# Varying a nanobody against Pcc1

The target is the transcription factor Pcc1 from Mortierellaceae.

Target sequence: MAAATTATTTSALSERLTLQIPFPSARLAKIAADVLDVDKDLKPEVSQRLISTQDNILTLDFQTTTLKLLRTVVNSSMEMIQMVVNTMGTFDTEAEA

Starting nanobody, numbered sequentially like the target: QVQLQESGGGLVQAGGSLRLSCAVSGIIFSRNAMYWYRQAPGKQRELVAIINKNGFAPYADSAKGRFTISRDNTKNTVYLQMDNLKPEDTAVYYCNAMSGDPDYWGQGTQVTVSS

Backbone model:
Amino acid sequence: MAAATTATTTSALSERLTLQIPFPSARLAKIAADVLDVDKDLKPEVSQRLISTQDNILTLDFQTTTLKLLRTVVNSSMEMIQMVVNTMGTFDTEAEA
Amino acid sequence: QVQLQESGGGLVQAGGSLRLSCAVSGIIFSRNAMYWYRQAPGKQRELVAIINKNGFAPYADSAKGRFTISRDNTKNTVYLQMDNLKPEDTAVYYCNAMSGDPDYWGQGTQVTVSS
């Protein structure tokens, strides 16, 4: 009855989106990735977000069980990215080398 | 209840352009992210463009930079400018908002790109 744990697999995470966000430099892309990585999902069976960078491009790969959840996690990440970008614009001369 | 009405689709030659519109009611439009999806025959519905409430619109990989989403908060309308259209862009296009009512999908608007 309730013995089956959530063996939710990758196939149950059927809703997907990949976003690519260019930054002024590879270092700034990495900083943005690190900031996003602090806000990890606690329920991987229904939502996963993979964060990576290549050169100055930040890539986010989302997978969720429903479209509603996909919209929620994507929007949350976009708002965080916007906050990071605004902060970088304010401190462009103080970016850590 | 959220209501979404897509328009602007049609038949277009490859390489051409279309501008889709979506009129939105039943939510405070200026406080919501807006999304465009498409569904081609035999394929899953996929997200093709996203714009947050502040107007940031990162590139979704599926459009490869050919689609530009925009919004007009005075008209409660989101737009999708589709350039350099290709036959693989043929699909029904749907808009959607971040609302508490995810079970409603409108009729969508058909885009057909001929070679």
């Amino acid at each position: 009855m309730a013995a089956a744990t959530t063996a939710t697999t990758t196939s149950a995470l059927s809703e997907r989106l990949t976003l690519q966000i260019p930054f002024p430099s590879a270092r700034l892309a990495k900083i943005a990735a690190d900031v996003l990585d602090v806000d990890k999902d606690l329920k991987p069976e229904v939502s996963q977000r993979l964060i990576s960078t290549q050169d100055n491009i930040l890539t986010l790969d989302f997978q969720t069980t429903t479209l509603k959840l996909l919209r929620t996690v994507v929007n949350s990440s976009m708002e965080m990215i916007q906050m990071v970008v605004n902060t970088m614009g304010t401190f462009d001369t103080e970016a850590e080398a | 209840q959220v209501q979404l009405q897509e328009s602007g689709g049609g038949l277009v030659q490859a390489g051409g352009s279309l501008r889709l519109s979506c009129a939105v009611s039943g939510i405070i439009f200026s406080r919501n992210a807006m999304y465009w999806y498409r569904q081609a025959p035999g394929k899953q519905r996929e997200l093709v463009a996203i714009i947050n409430k502040n107007g940031f619109a990162p590139y979704a990989d599926s459009a490869k930079g050919r689609f530009t989403i925009s919004r007009d908060n005075t008209k409660n309308t989101v737009y999708l400018q589709m350039d350099n259209l290709k036959p693989e862009d043929t699909a029904v296009y749907y808009c959607n908002a971040m609302s508490g009512d995810p079970d409603y999908w409108g009729q969508g608007t058909q885009v057909t790109v001929s070679s």

Nothing here was measured: all structures and effects on binding are computed predictions.

## Binder position 35 and CDR2

The first variant puts glutamate in place of Tyr35, a CDR1 residue that rests against the target's Arg71. Predicted binding is far better than the starting design's. Glu35 forms a salt bridge with Arg71, and the binder's Tyr37 gains a hydrogen bond to it, although two backbone hydrogen bonds to the target's strand are lost. The arginine probably prefers an opposite charge to a ring. This variant becomes the parent, the design that further swaps build on.

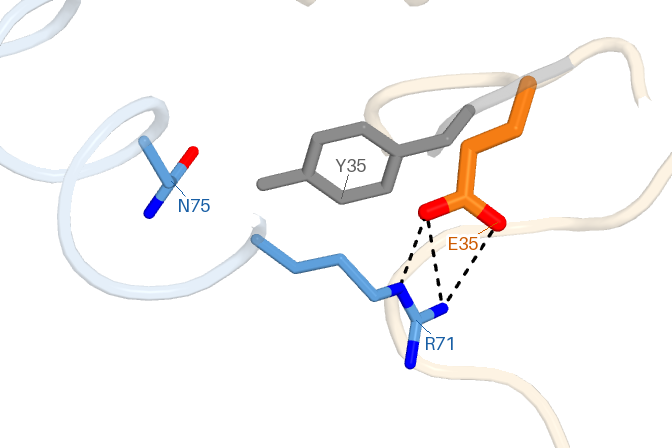
Glutamate in place of Tyr35, with the old side chain gray, the new one orange and the target's Arg71 and Asn75 blue. Only one of the repeated predictions is pictured each time, with dashes for its possible hydrogen bonds; some don't hold up in repeat predictions, and the text doesn't count them.

Next come tryptophan in place of Glu35, the partner of Arg71, and methionine in place of Phe56, which covers the target's Ile21, Met78, Ile81 and Gln82. Predicted binding moves downward. Trp35 lies against the target's Arg71, Val74 and Asn75 without a salt bridge, and Met56 misses Ile21. Either swap could be responsible.

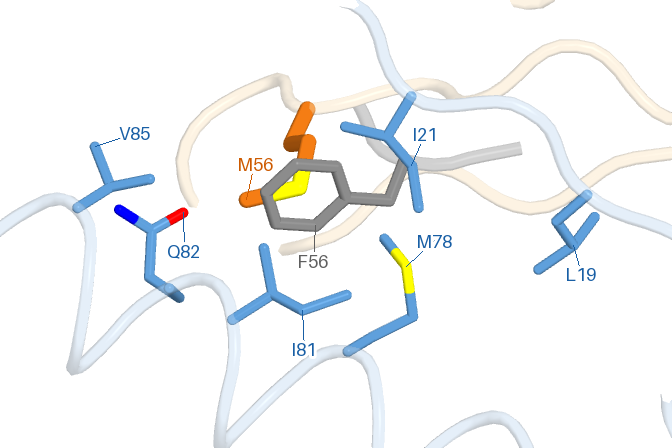
Methionine in place of Phe56, near the target's Ile21, Met78, Ile81 and Gln82.

Tryptophan in place of Glu35 is then tried alone. The model finds it strongly destabilizing for binding. The binder shifts, Trp35 contacts the target's Arg71 and Val74, and both the salt bridge and Tyr37's hydrogen bond disappear. A larger surface apparently cannot replace those polar bonds.

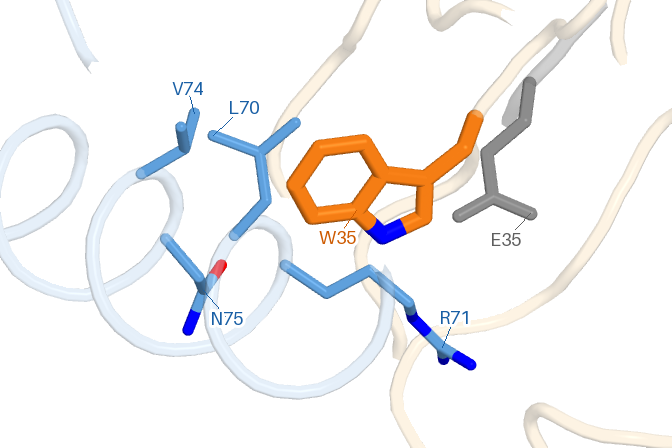
Tryptophan in place of Glu35, near the target's Arg71, Val74 and Asn75.

## CDR2 and the target's strand and helix

Leucine goes in place of Pro58, which nestles among the target's Leu17, Leu19, Val74 and Met78. The swap is predicted to disfavor binding strongly, and the model cannot place the binder reliably. Leucine is also hydrophobic, so proline's compact shape or backbone restraint may be what matters.

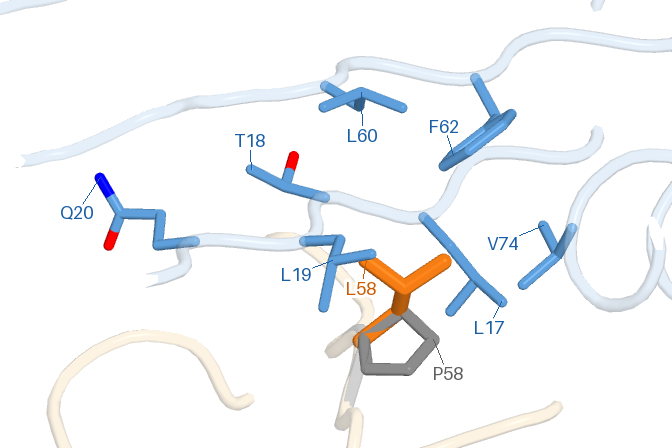
Leucine in place of Pro58, overlaid on the parent's pose near the target's Leu17, Leu19 and Val74.

Another variant has aspartate in place of Ile50, which touches the target's Leu17. Binding is likely far worse than the parent's, with no dependable pose. Burying a charge against a hydrophobic surface is a plausible cause.

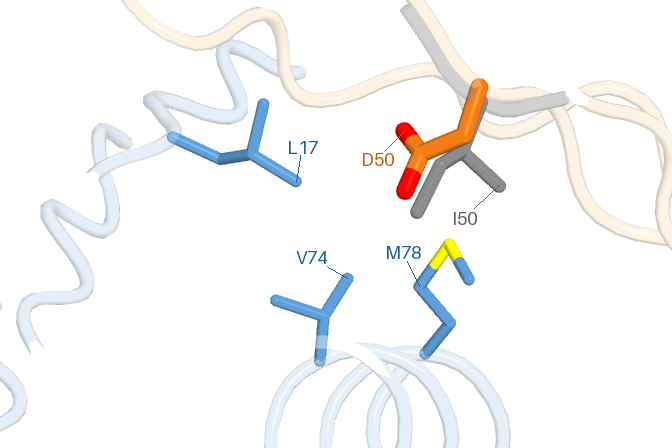
Aspartate in place of Ile50, overlaid on the parent's pose near the target's Leu17, Val74 and Met78.

Aspartate is next put in place of Asn54, which leans on and hydrogen-bonds to the target's Gln82. Predicted binding falls sharply. Asp54 only grazes Gln82, and the binder's Phe56 loses its contact there too. Aspartate has asparagine's shape but cannot donate a side-chain hydrogen bond, which may explain the drop.

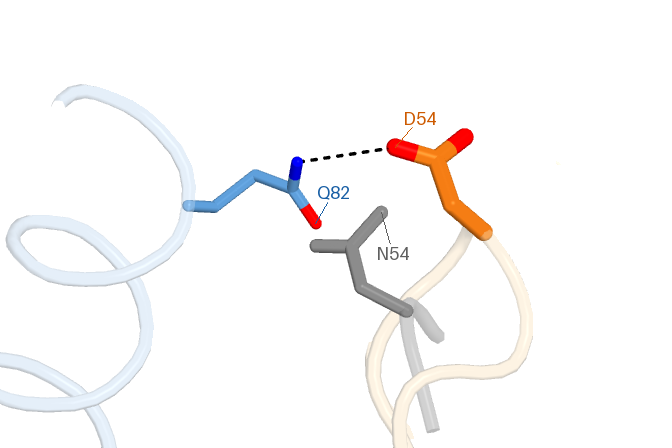
Aspartate in place of Asn54, beside the target's Gln82.

Leucine in place of Phe56 changes the residue covering the target's Ile21, Met78, Ile81 and Gln82. The computed verdict is neutral for binding, and the parent stays. Leu56 keeps the three hydrophobic contacts and gives up Gln82, suggesting that this patch does not require an aromatic ring.

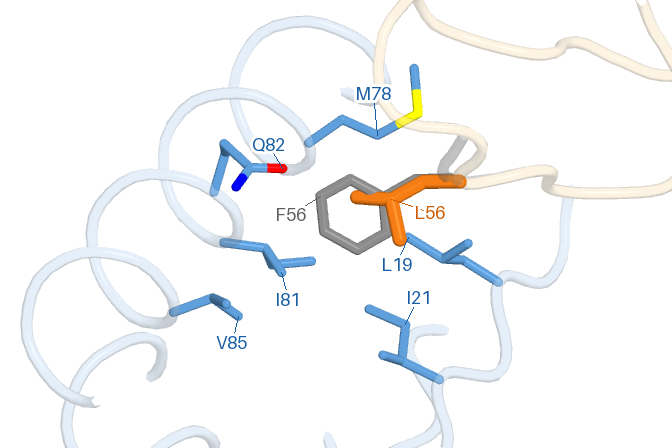
Leucine in place of Phe56, near the target's Ile21, Met78, Ile81 and Gln82.

The following variant combines phenylalanine in place of Glu35, which pairs with the target's Arg71, and leucine in place of Pro58, which joins its strand and helix. Together they strongly disfavor predicted binding, and no credible pose emerges. Leu58 did this alone, so little is learned about Phe35.

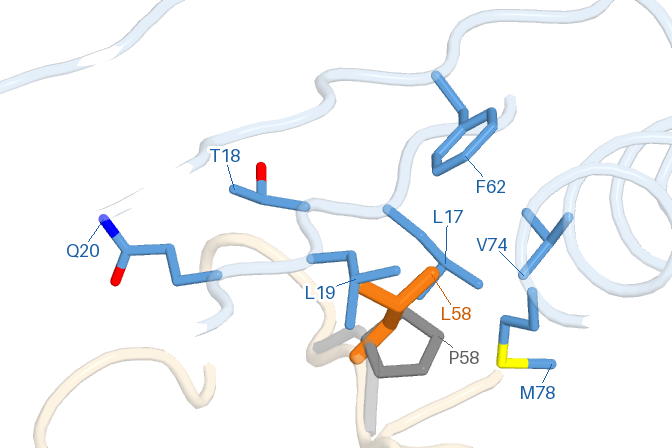
Leucine in place of Pro58, overlaid on the parent's pose near the target's Leu17, Leu19, Val74 and Met78.

Aspartate goes in place of Asn52, which sits against the target's Met78. Binding is likely about equal to the parent's, and the swap is not kept. Asp52 holds the same contact, while the binder's Asp103 gains a salt bridge to the target's Lys68. Size may matter more than charge at position 52.

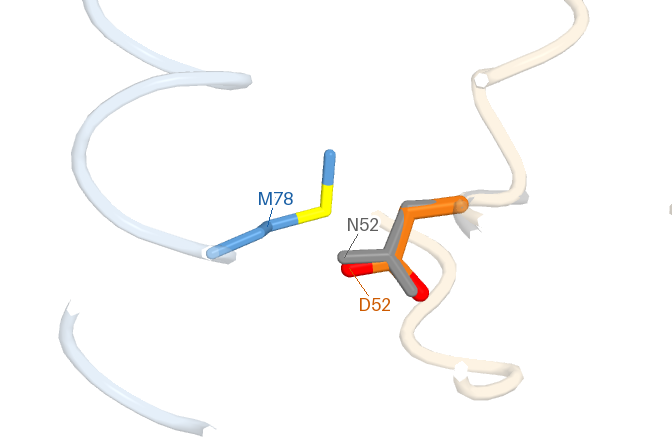
Aspartate in place of Asn52, beside the target's Met78.

Methionine in place of Asn52 brings a longer side chain to the same contact. Predicted binding drops steeply. Met52 reaches the target's Met78, Glu79 and Gln82, but the binder shifts and its Lys53 loses a salt bridge with Glu79. The extra length seems to gain contacts by disturbing existing ones.

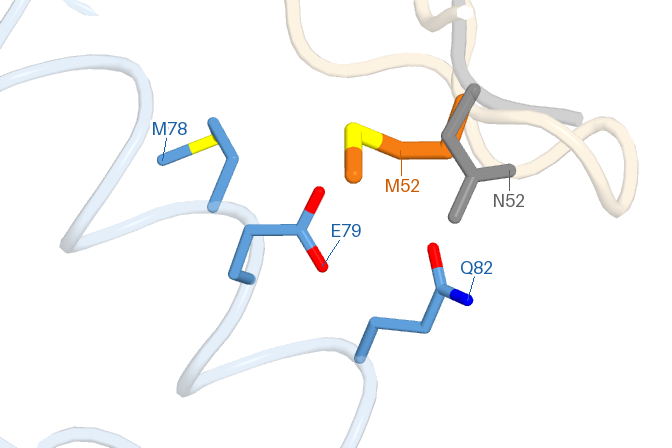
Methionine in place of Asn52, with the parent overlaid on the new pose near the target's Met78, Glu79 and Gln82.

## CDR1 and the far end of CDR2

One variant carries proline in place of Ala33, which has no consistent target contact, and tyrosine in place of Phe56, which covers the target's Ile21, Met78, Ile81 and Gln82. The pair is predicted to stabilize binding and becomes the new parent. Tyr56 keeps all four contacts and adds a hydrogen bond to Gln82, while Pro33 just brushes the target's Asn75. The added bond or a stiffer CDR1 could help, but neither swap is tried alone.

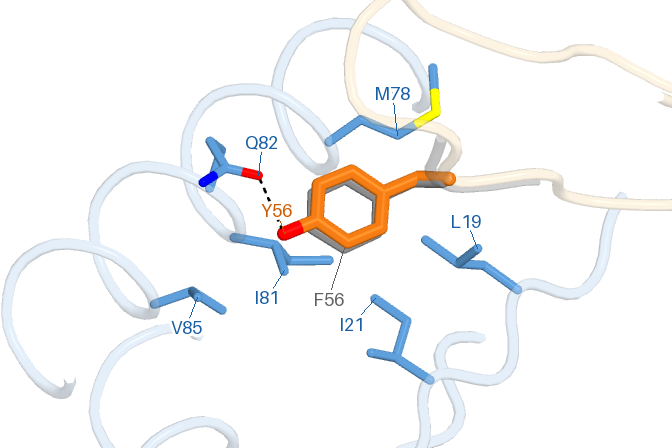
Tyrosine in place of Phe56, near the target's Ile21, Met78, Ile81 and Gln82.

Isoleucine is put in place of Ala57, which lightly touches the target's Thr18 and Leu19. This strongly disfavors binding in the model, leaving the pose uncertain. A bulky, branched side chain may distort the loop beside the binder's Pro58.

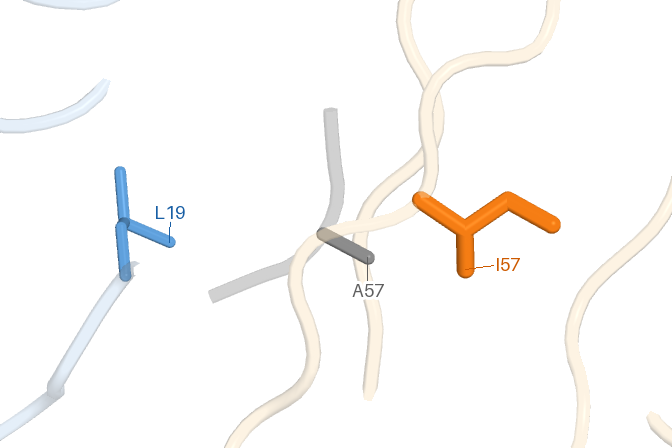
Isoleucine in place of Ala57, near the target's Leu19.

Aspartate in place of Pro58 alters the contact with the target's Leu17, Leu19, Val74 and Met78. Binding is likely far worse than the parent's, again without a reliable pose. Charge suits this pocket poorly, but leucine fared similarly, so losing proline itself may be the shared problem.

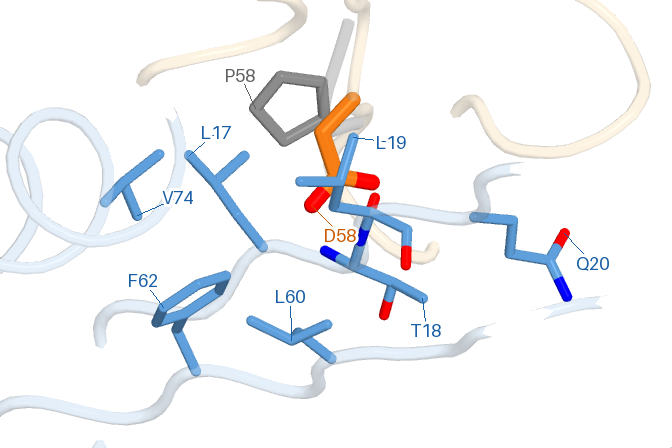
Aspartate in place of Pro58, overlaid on the parent's pose near the target's Leu17, Leu19 and Val74.

Serine goes in place of Tyr59, whose backbone hydrogen-bonds to that of the target's Thr18. Predicted binding heads sharply downward. Ser59 bonds to the backbone of the target's Gln20 instead, and the binder's Leu47, Asn54 and Tyr56 each lose a contact, though others form. The tyrosine ring may help position the loop; its backbone contact alone does not explain the result.

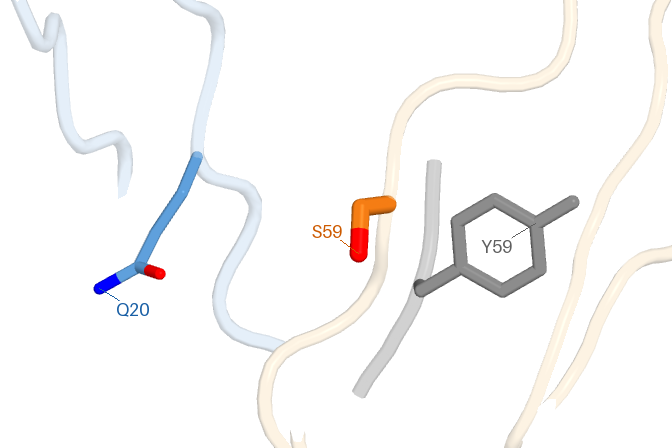
Serine in place of Tyr59, with the parent overlaid on the new pose near the target's Gln20.

## CDR3 and the other loops

Valine in place of Pro102 changes a CDR3 residue that only skims the target's Arg71. The computed verdict is stabilizing for binding, and this variant becomes the parent. Val102 makes no lasting target contact, but the binder's Asn96 gains a hydrogen bond to Arg71 and its Asp103 a salt bridge, while its Met98 leaves the target's Asn75. Removing proline perhaps frees the loop to gather around the arginine.

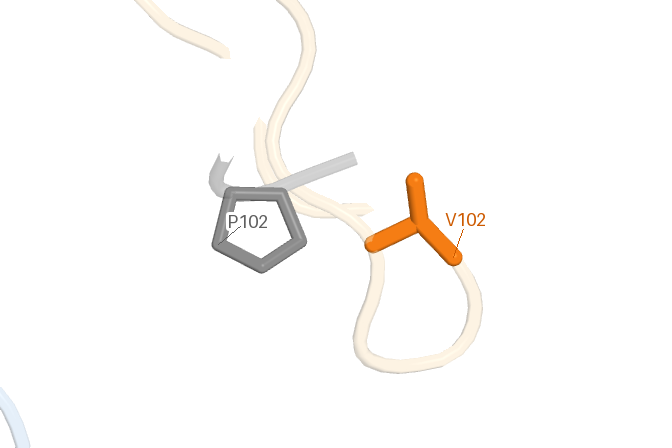
Valine in place of Pro102, with the previous parent overlaid on the new pose and no target residue close enough to draw.

Histidine then goes in place of both Asn52, which touches the target's Met78, and Pro58, which fills the adjoining hydrophobic pocket. The pair is predicted to disfavor binding strongly and yields no trustworthy pose. Both positions seem sensitive to bulk, and the blame cannot be divided.

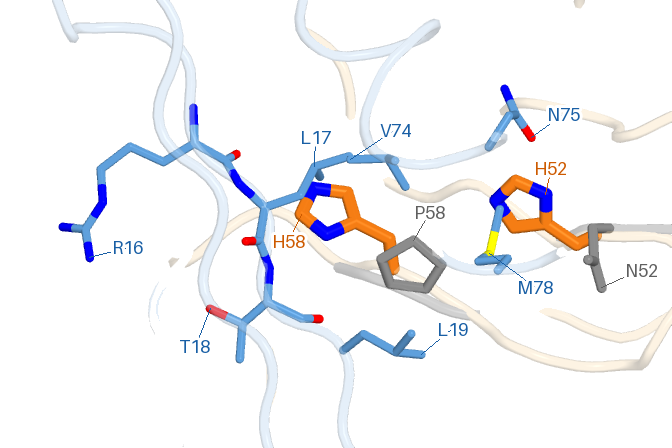
Histidine in place of Asn52 and Pro58, overlaid on the parent's pose near the target's Leu17, Leu19, Val74 and Met78.

A further variant has tyrosine in place of Glu35, which is salt-bridged to the target's Arg71, and glutamate in place of Met98, which grazes that arginine. Binding is likely far worse than the parent's. Tyr35 rests on Arg71 without a salt bridge, and Glu98 remains too peripheral to supply one. The first variant points to position 35 as a cause, though Glu98 may contribute.

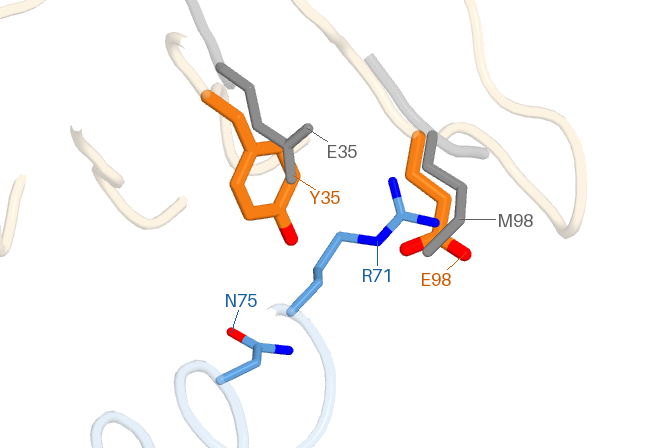
Tyrosine in place of Glu35 and glutamate in place of Met98, near the target's Arg71 and Asn75.

## The whole interface

The best design carries Pro33, Glu35, Tyr56 and Val102. It has a confidently modelled interface and is predicted to bind far better than the starting nanobody.

Final sequence: QVQLQESGGGLVQAGGSLRLSCAVSGIIFSRNPMEWYRQAPGKQRELVAIINKNGYAPYADSAKGRFTISRDNTKNTVYLQMDNLKPEDTAVYYCNAMSGDVDYWGQGTQVTVSS

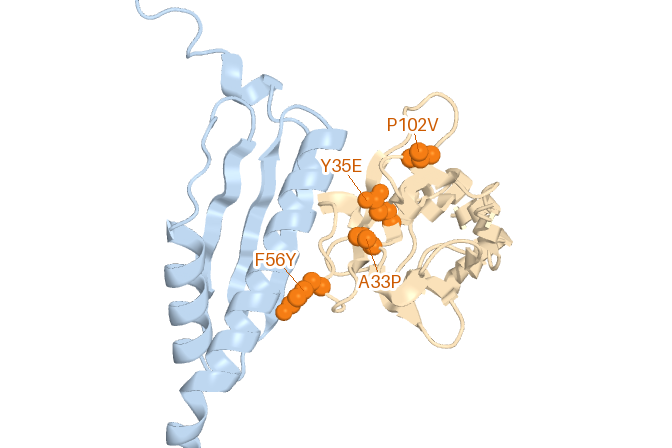
The final complex, with the target pale blue, the binder pale orange and side chains that differ from the start as orange spheres.

The predictions favor surrounding the target's Arg71 with polar partners: salt bridges from the binder's Glu35 and Asp103, and hydrogen bonds from its Tyr37 and Asn96. Valine at 102 appears to assist indirectly.

For the target's hydrophobic strand and helix, they favor a binder with proline at 58, a nonpolar residue at 50 and a hydrophobic side chain at 56, where tyrosine can also bond to the target's Gln82. The binder does best keeping Asn54 beside Gln82, Lys53 paired with the target's Glu79, Tyr59 along the strand and short side chains at 52 and 57.

The models argue against aromatic rings at binder position 35, aspartate at 50 or 54, added bulk at 52 or 57, serine at 59, and every replacement tried for Pro58.